# Exploring a minibinder's interface with a helix-turn-helix protein

The starting design, an 87-residue minibinder, rests its first and third helices against a helix-turn-helix protein from Hyphomicrobiales.

Target: MAGVNVVLGAQLKAARALAGWSQGDLAERSGVGRSTIRNFEAGQSTPQLANLQTLQRTLEAAGVEFTNGDAPGVRYLGPPRDTTA

Starting binder: SDDPDFSAFKEDNIENLVFAVVYALRDFEKKGTKRSAENHIRYTELLIARLEEKAKKEKAGLSDNEKANLKAAKEQRKKAKEALAAQ

This is the structural model for those sequences.
């Protein structure tokens, strides 16, 4: 029975690499601490819900899609389209 | 159908439940449907139950992150139930 792992430390690292960001860049853009990002990517702590939500939203705004379900991964879709009139 | 498939989660793995809650909340934010709210509540209640069980069973108790997650999960449950009741 397959588990659903939608954001692993490795997925976060891959997602920010797709965005072209260092850990410091992600920290700056998200407001989440660099050490928090580093520890999560290394698998060293249970992440806080609020931090994961913020990181996911920040990376999605940069055009990275987190896939979910039996085949977890990440895809780069490009920046969201500008819909401002 | 269109809902994310969370049926295969190991319900006793706190880290998996944290991820499931985050994705279920995002799904609810995008769809706004009764089913997505119910899925978010379901995983949020599972996370609360596992964290409370750990707090009772383990002498070390919860880490700071786990305490924050318990508080946040309870707040999310309340908000999601209020949103569901308003439909």
């Amino acid at each position: 029975m397959a588990g659903v792992n939608v954001v692993l430390g490795a997925q976060l690292k891959a997602a920010r690499a797709l965005a072209g960001w260092s850990q410091g860049d992600l920290a700056e853009r998200s407001g989440v601490g660099r050490s928090t990002i580093r520890n999560f990517e290394a698998g060293q702590s249970t992440p806080q819900l609020a931090n994961l939500q913020t990181l996911q939203r920040t990376l999605e705004a940069a055009g990275v899609e987190f896939t979910n379900g039996d085949a977890p991964g990440v895809r780069y879709l490009g920046p969201p389209r500008d819909t401002t009139a | 159908s269109d809902d994310p498939d969370f049926s295969a989660f190991k319900e006793d793995n706190i880290e998996n439940l944290v991820f499931a809650v985050v994705y279920a909340l995002r799904d609810f934010e995008k769809k706004g449907t009764k089913r997505s709210a119910e899925n978010h509540i379901r995983y949020t209640e599972l996370l609360i139950a596992r964290l409370e069980e750990k707090a009772k069973k383990e002498k070390a108790g919860l880490s700071d992150n786990e305490k924050a997650n318990l508080k946040a999960a309870k707040e999310q449950r309340k908000k999601a139930k209020e949103a569901l009741a308003a439909q």

Helix 1 covers target L8, L49 and L52 and forms salt bridges with target R57 and E60, while helix 3 meets target T46 through L49. Residues belong to the binder unless marked as the target's, and "the reference" is the best design so far. All structures and outcomes come from computed predictions, not measurements.

## Round 1

In helix 3, N69 hydrogen-bonds to the backbone of target P47 and L49, and Q76 grazes target L49 and Q53. Which way does N69I+Q76M move binding?

Result: Predicted binding deteriorates sharply, with no reliable placement of the binder. Isoleucine's side chain cannot hydrogen-bond, which may contribute.

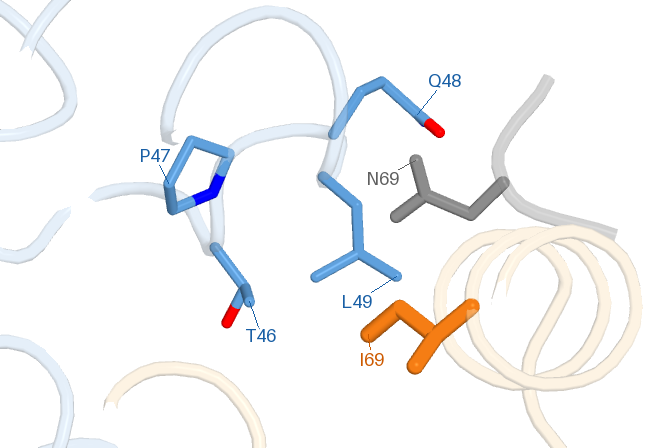
N69I near target P47, Q48 and L49, with the old side chain gray, the new orange and target residues blue. Throughout, dashed lines are the polar contacts of just the one model drawn; the text follows the consensus of the predictions, so the two can differ.

## Round 2

Loop residue F9 contacts target V4, and A73 in helix 3 brushes target L49. Is binding preserved in F9W+A73M?

Result: No, it is predicted to fall. The binder shifts, with W9 against target P72 and M73 against target L49, perhaps to accommodate the extra bulk.

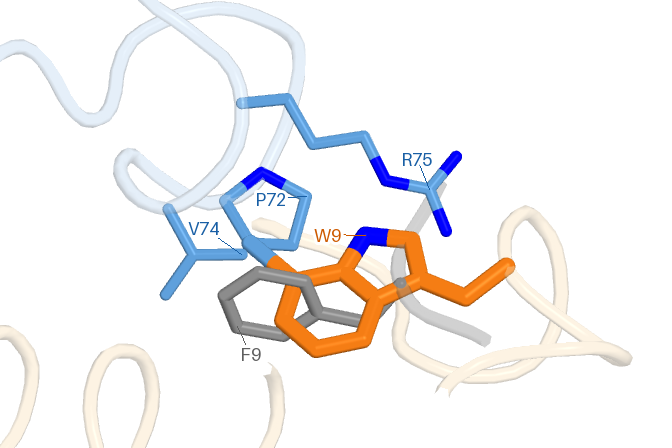
F9W near target P72, V74 and R75, with the old binder overlaid on the new pose.

## Round 3

Loop residue F6 skims target N68, as L47 in helix 2 does target L49. Would F6W+L47N disrupt binding?

Result: Yes, severely in the prediction, leaving no dependable pose. Such marginal contacts do not explain the loss.

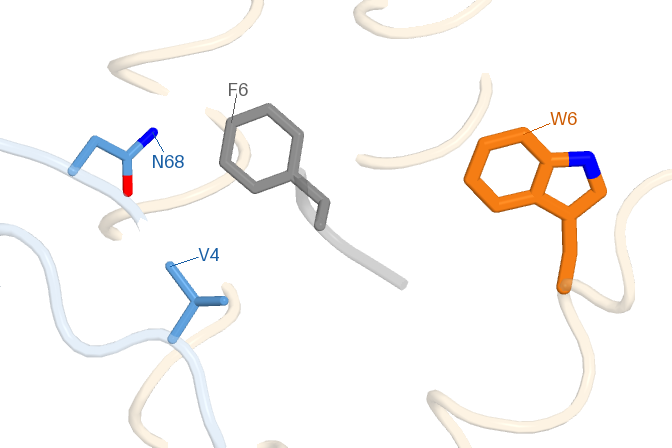
F6W near target V4 and N68, overlaid on the earlier pose.

## Round 4

F19 in helix 1 lies against target L8, F40, P47 and L52, while A73 borders target L49. How does F19L+A73W affect affinity?

Result: Predicted affinity drops steeply, and the binder's position becomes uncertain. Tryptophan may crowd helix 3, but neither substitution is tested alone.

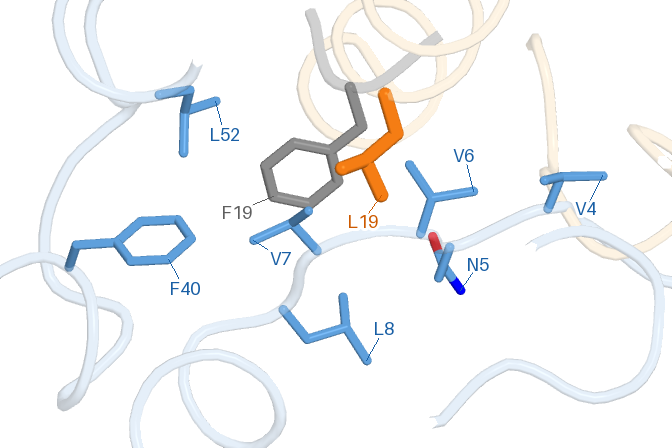
F19L near target L8, F40 and L52, overlaid on the earlier pose.

## Round 5

L25 in helix 1 touches target Q53, and N69 bonds to the target backbone. In which direction does L25N+N69D take binding?

Result: Modelled binding improves, making this the reference. N25 hydrogen-bonds to target Q53 and R57, while D69 keeps the backbone bond to target L49 but not target P47. Asparagine plausibly suits its polar neighbours better than leucine.

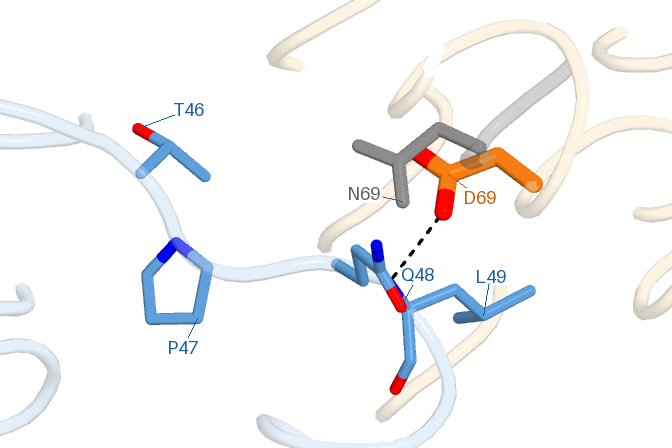
N69D beside target T46 through L49.

## Round 6

F9 now contacts target V4 and L8, and D69 bonds to target L49. Does binding survive F9L+D69E?

Result: No, computed binding is greatly reduced, without a credible pose. Glutamate may be too long for the backbone bond, or leucine a poorer fit at position 9.

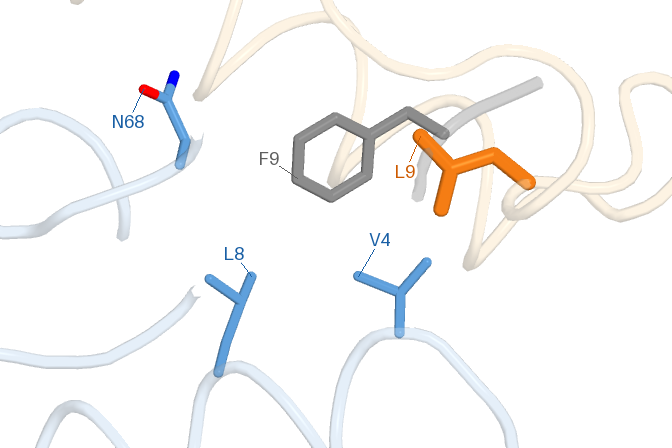
F9L near target V4, L8 and N68.

## Round 7

Loop residue P4 grazes target N68, and N65 in helix 3 hydrogen-bonds to target Q48. Would P4L+N65S impair binding?

Result: Yes, binding is predicted to weaken. L4 rests on target N68, and S65 touches target Q48 without the hydrogen bond. Serine may offer too little reach.

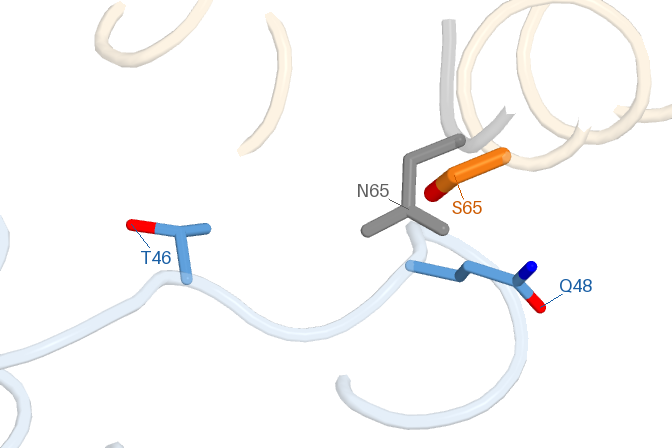
N65S beside target T46 and Q48.

## Round 8

In helix 1, N16 skims target V4, while Y23 contacts target N68 and hydrogen-bonds to target Q11. What does N16D+Y23F do to affinity?

Result: Predicted affinity increases, and both substitutions are kept. D16 settles against target V4, and F23 stays on target N68, suggesting that tyrosine's hydrogen bond is dispensable.

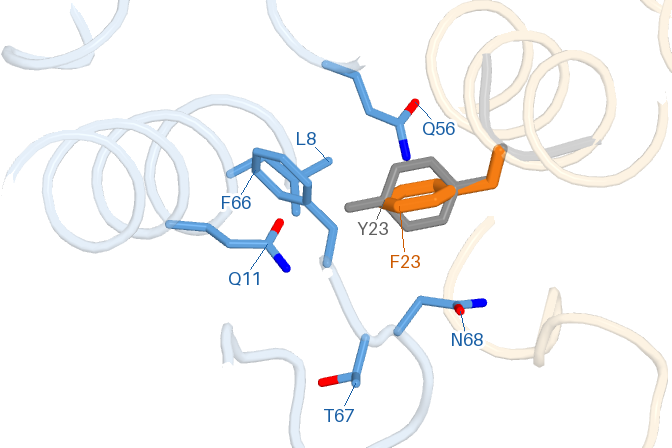
Y23F near target L8, Q11 and N68.

## Round 9

A55 in helix 2 has no lasting target contact, and Q76 now hydrogen-bonds to target Q53. Does A55E+Q76N move binding either way?

Result: No clear change is predicted, so the reference stands. N76 keeps the bond and E55 stays off the interface, which probably explains the tie.

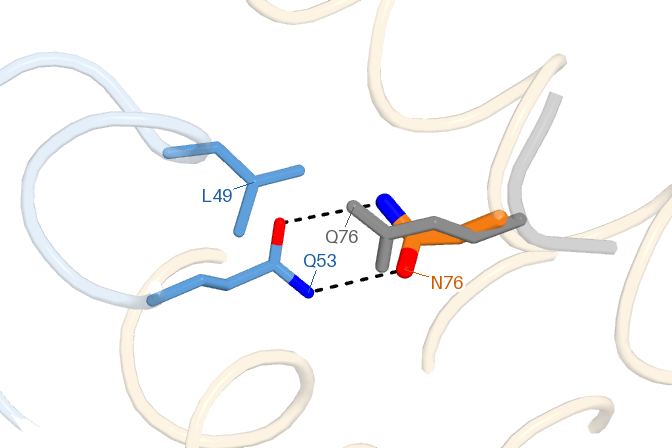
Q76N beside target L49 and Q53.

## Round 10

F19 covers target V4, N5, L8, F40, T46 and L52, and D69 bonds to target L49. Is binding maintained in F19T+D69N?

Result: No, modelled binding declines. T19 reaches only target V4 and L8, although N69 regains the backbone bond to target P47. A hydroxyl may be unwelcome on the largely hydrophobic patch.

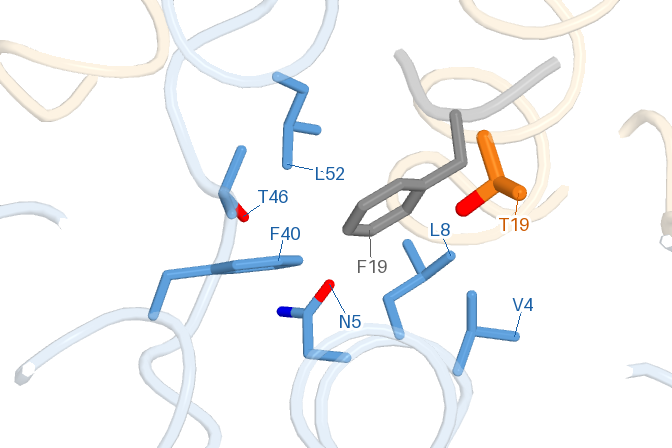
F19T near target V4, L8 and F40.

## Round 11

F19 occupies that same patch, and A72 in helix 3 brushes target L49. Would F19Q+A72G disturb binding?

Result: Yes, a large loss is predicted. Q19 touches target V4 and L8 and bonds to the former's backbone, while G72 makes no stable contact. Burying an amide may be costly, and glycine can loosen a helix.

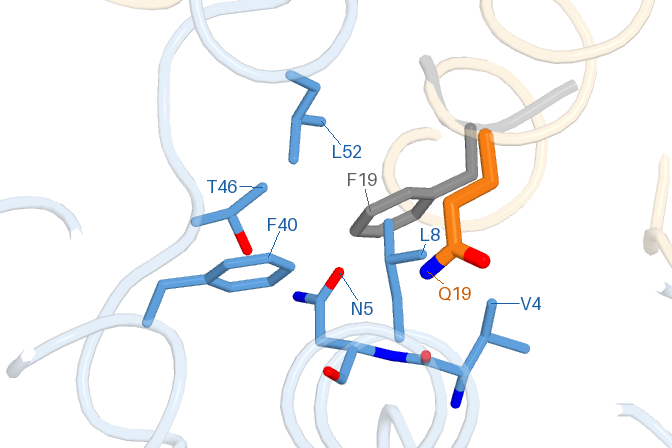
F19Q near target V4, N5 and L8.

## Round 12

P4 lies at the edge of target N68, and F19 spans the patch around target L8. How does affinity respond to P4I+F19V?

Result: Computed affinity rises, giving a new reference. I4 remains peripheral, V19 contacts target V4, N5 and L8, and F23 gains target F66 and T67. A compact nonpolar residue may let F23 settle closer.

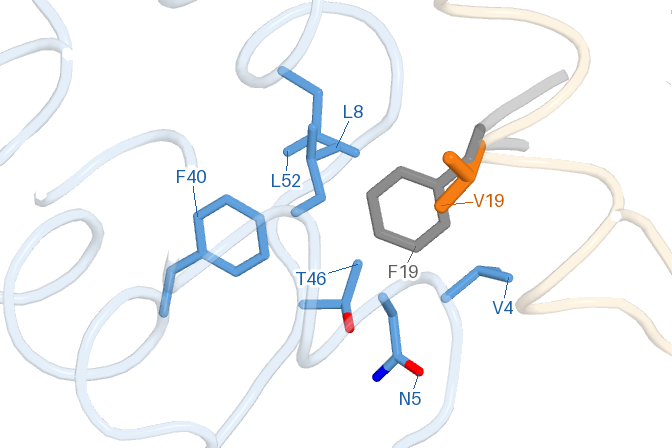
F19V near target V4, N5 and L8.

## Round 13

Loop residue D5 bonds through its backbone to target N68, and E15 in helix 1 grazes target N5. F23 contacts target L8 and F66 through N68, and Q76 bonds to target Q53. Which way does binding go with D5R+E15R+F23W+Q76N?

Result: Predicted binding deteriorates greatly as the binder shifts. R5 disengages, R15 meets target T46, W23 retains only target N68, and N76 lacks the bond. Added bulk or positive charge could be responsible.

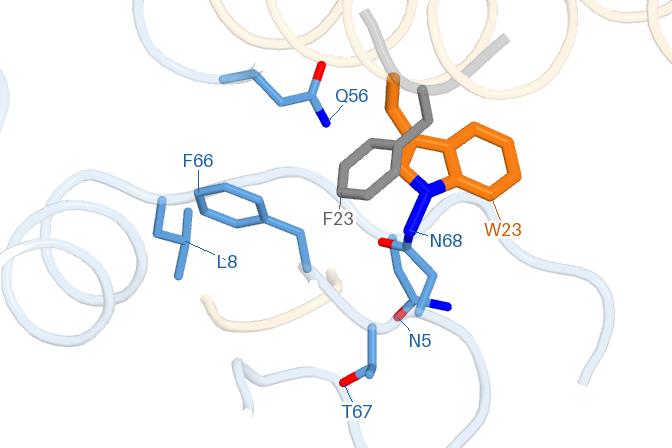
F23W near target L8, F66, T67 and N68.

## Round 14

E15 skims target N5, N65 and Q76 bond to target Q48 and Q53 respectively, and K78 in helix 3 lacks a regular partner. Is binding preserved in E15T+N65K+Q76N+K78A?

Result: Preserved and improved in the prediction, so all are carried forward. T15 contacts target N5, K65 lies along target T46 and Q48, N76 keeps its bond, and A78 stays clear. The added contact may help, though no substitution is isolated.

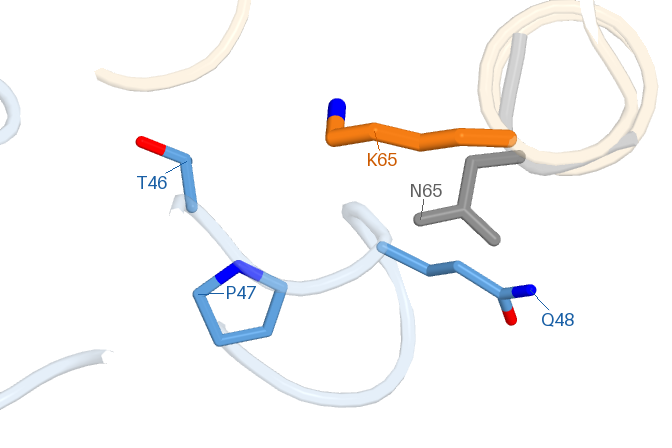
N65K beside target T46, P47 and Q48.

## Round 15

D5 meets target N68 and G69, and E29 in helix 1 forms a salt bridge with target R57. Would D5K+E29K disrupt binding?

Result: Yes, modelled binding suffers heavily, and no trustworthy pose emerges. K29 probably repels target R57, though losing D5 may also matter.

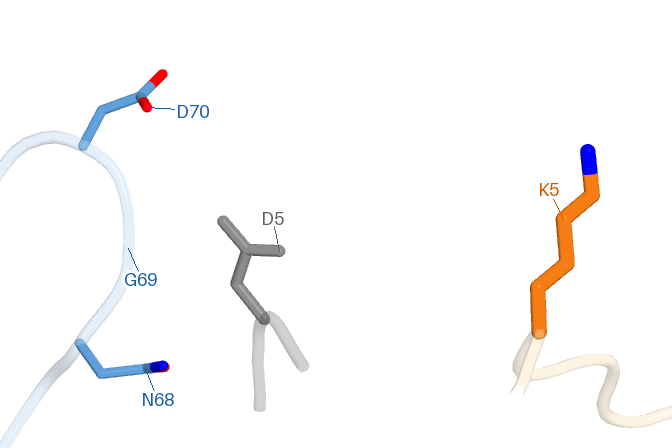
D5K near target N68, G69 and D70, overlaid on the earlier pose.

## Round 16

N25 touches target Q53, and N76 hydrogen-bonds to it. What effect does N25T+N76Y have on affinity?

Result: Expected affinity decreases sharply. T25 still touches target Q53, but Y76 leans on target L49 instead. Losing that bond, plus a salt bridge between D2 and target R75, may explain the drop.

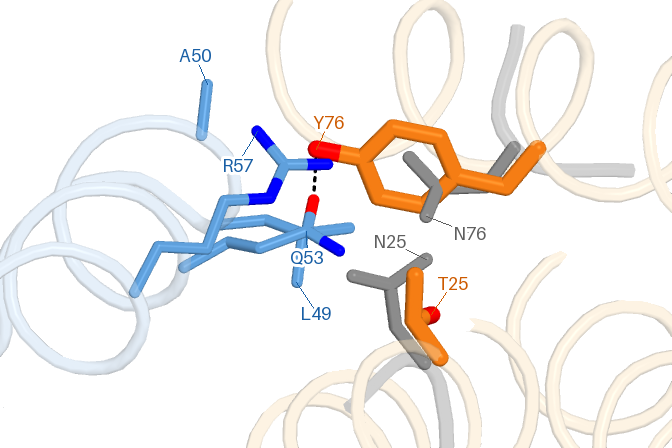
N76Y and N25T near target L49, Q53 and R57.

## Round 17

R26 in helix 1 contacts target Q56 and pairs with target E60, while A73 brushes target L49. Where does R26K+A73P take binding?

Result: Far downward in the prediction, with the pose unresolved. Proline probably distorts helix 3, and lysine may not reproduce arginine's contacts.

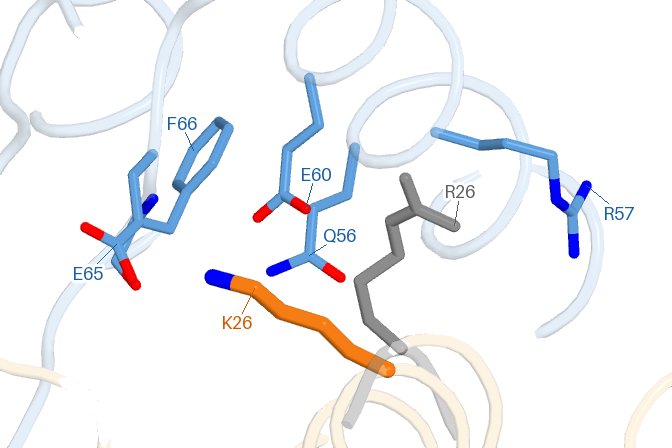
R26K near target Q56, R57 and E60, overlaid on the earlier pose.

## Round 18

Loop residue A8 grazes target V4 and N68, and E29 pairs with target R57. Does binding hold up in A8S+E29S?

Result: No, predicted binding is much reduced, and the binder cannot be placed reliably. Removing the E29 salt bridge is a plausible cause, shared with round 15.

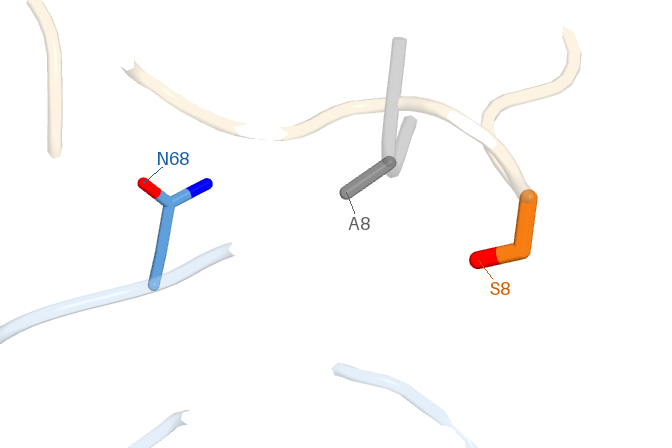
A8S near target N68, overlaid on the earlier pose.

## What does this target want from a binder?

The best design comes from round 14 and is predicted to bind far better than the start. It carries P4I+E15T+N16D+F19V+Y23F+L25N+N65K+N69D+Q76N+K78A.

Final binder: SDDIDFSAFKEDNITDLVVAVVFANRDFEKKGTKRSAENHIRYTELLIARLEEKAKKEKAGLSDKEKADLKAAKENRAKAKEALAAQ

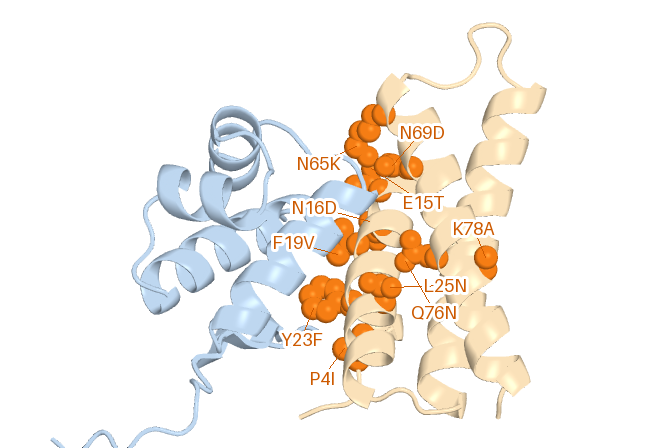
The final complex, with the target pale blue, the binder pale orange and side chains changed from the start as orange spheres.

The predictions favor a nonpolar face on helix 1: V18, V21 and V22 against target L49 and L52, compact V19 against target V4 and L8, and F23 against target L8 and F66 through N68. Around it, they favor complementary charges, pairing E29 with target R57, R26 with target E60, K30 with target E60 and E65, and D2 with target R75.

Short polar side chains appear to suit position 69, at the backbone of target L49, and positions 25 and 76, beside target Q53. Lysine at 65 reaches target T46 and Q48, while D5 and F9 hold the binder's loop against the target.

Because substitutions come in groups, individual warnings remain inferences. The predictions disfavor variants with a polar residue at 19, a longer or nonpolar one at 69, bulky residues or proline at 73, tryptophan at 9 or 23, tyrosine at 76, positive charge at 5, or no acid at 29.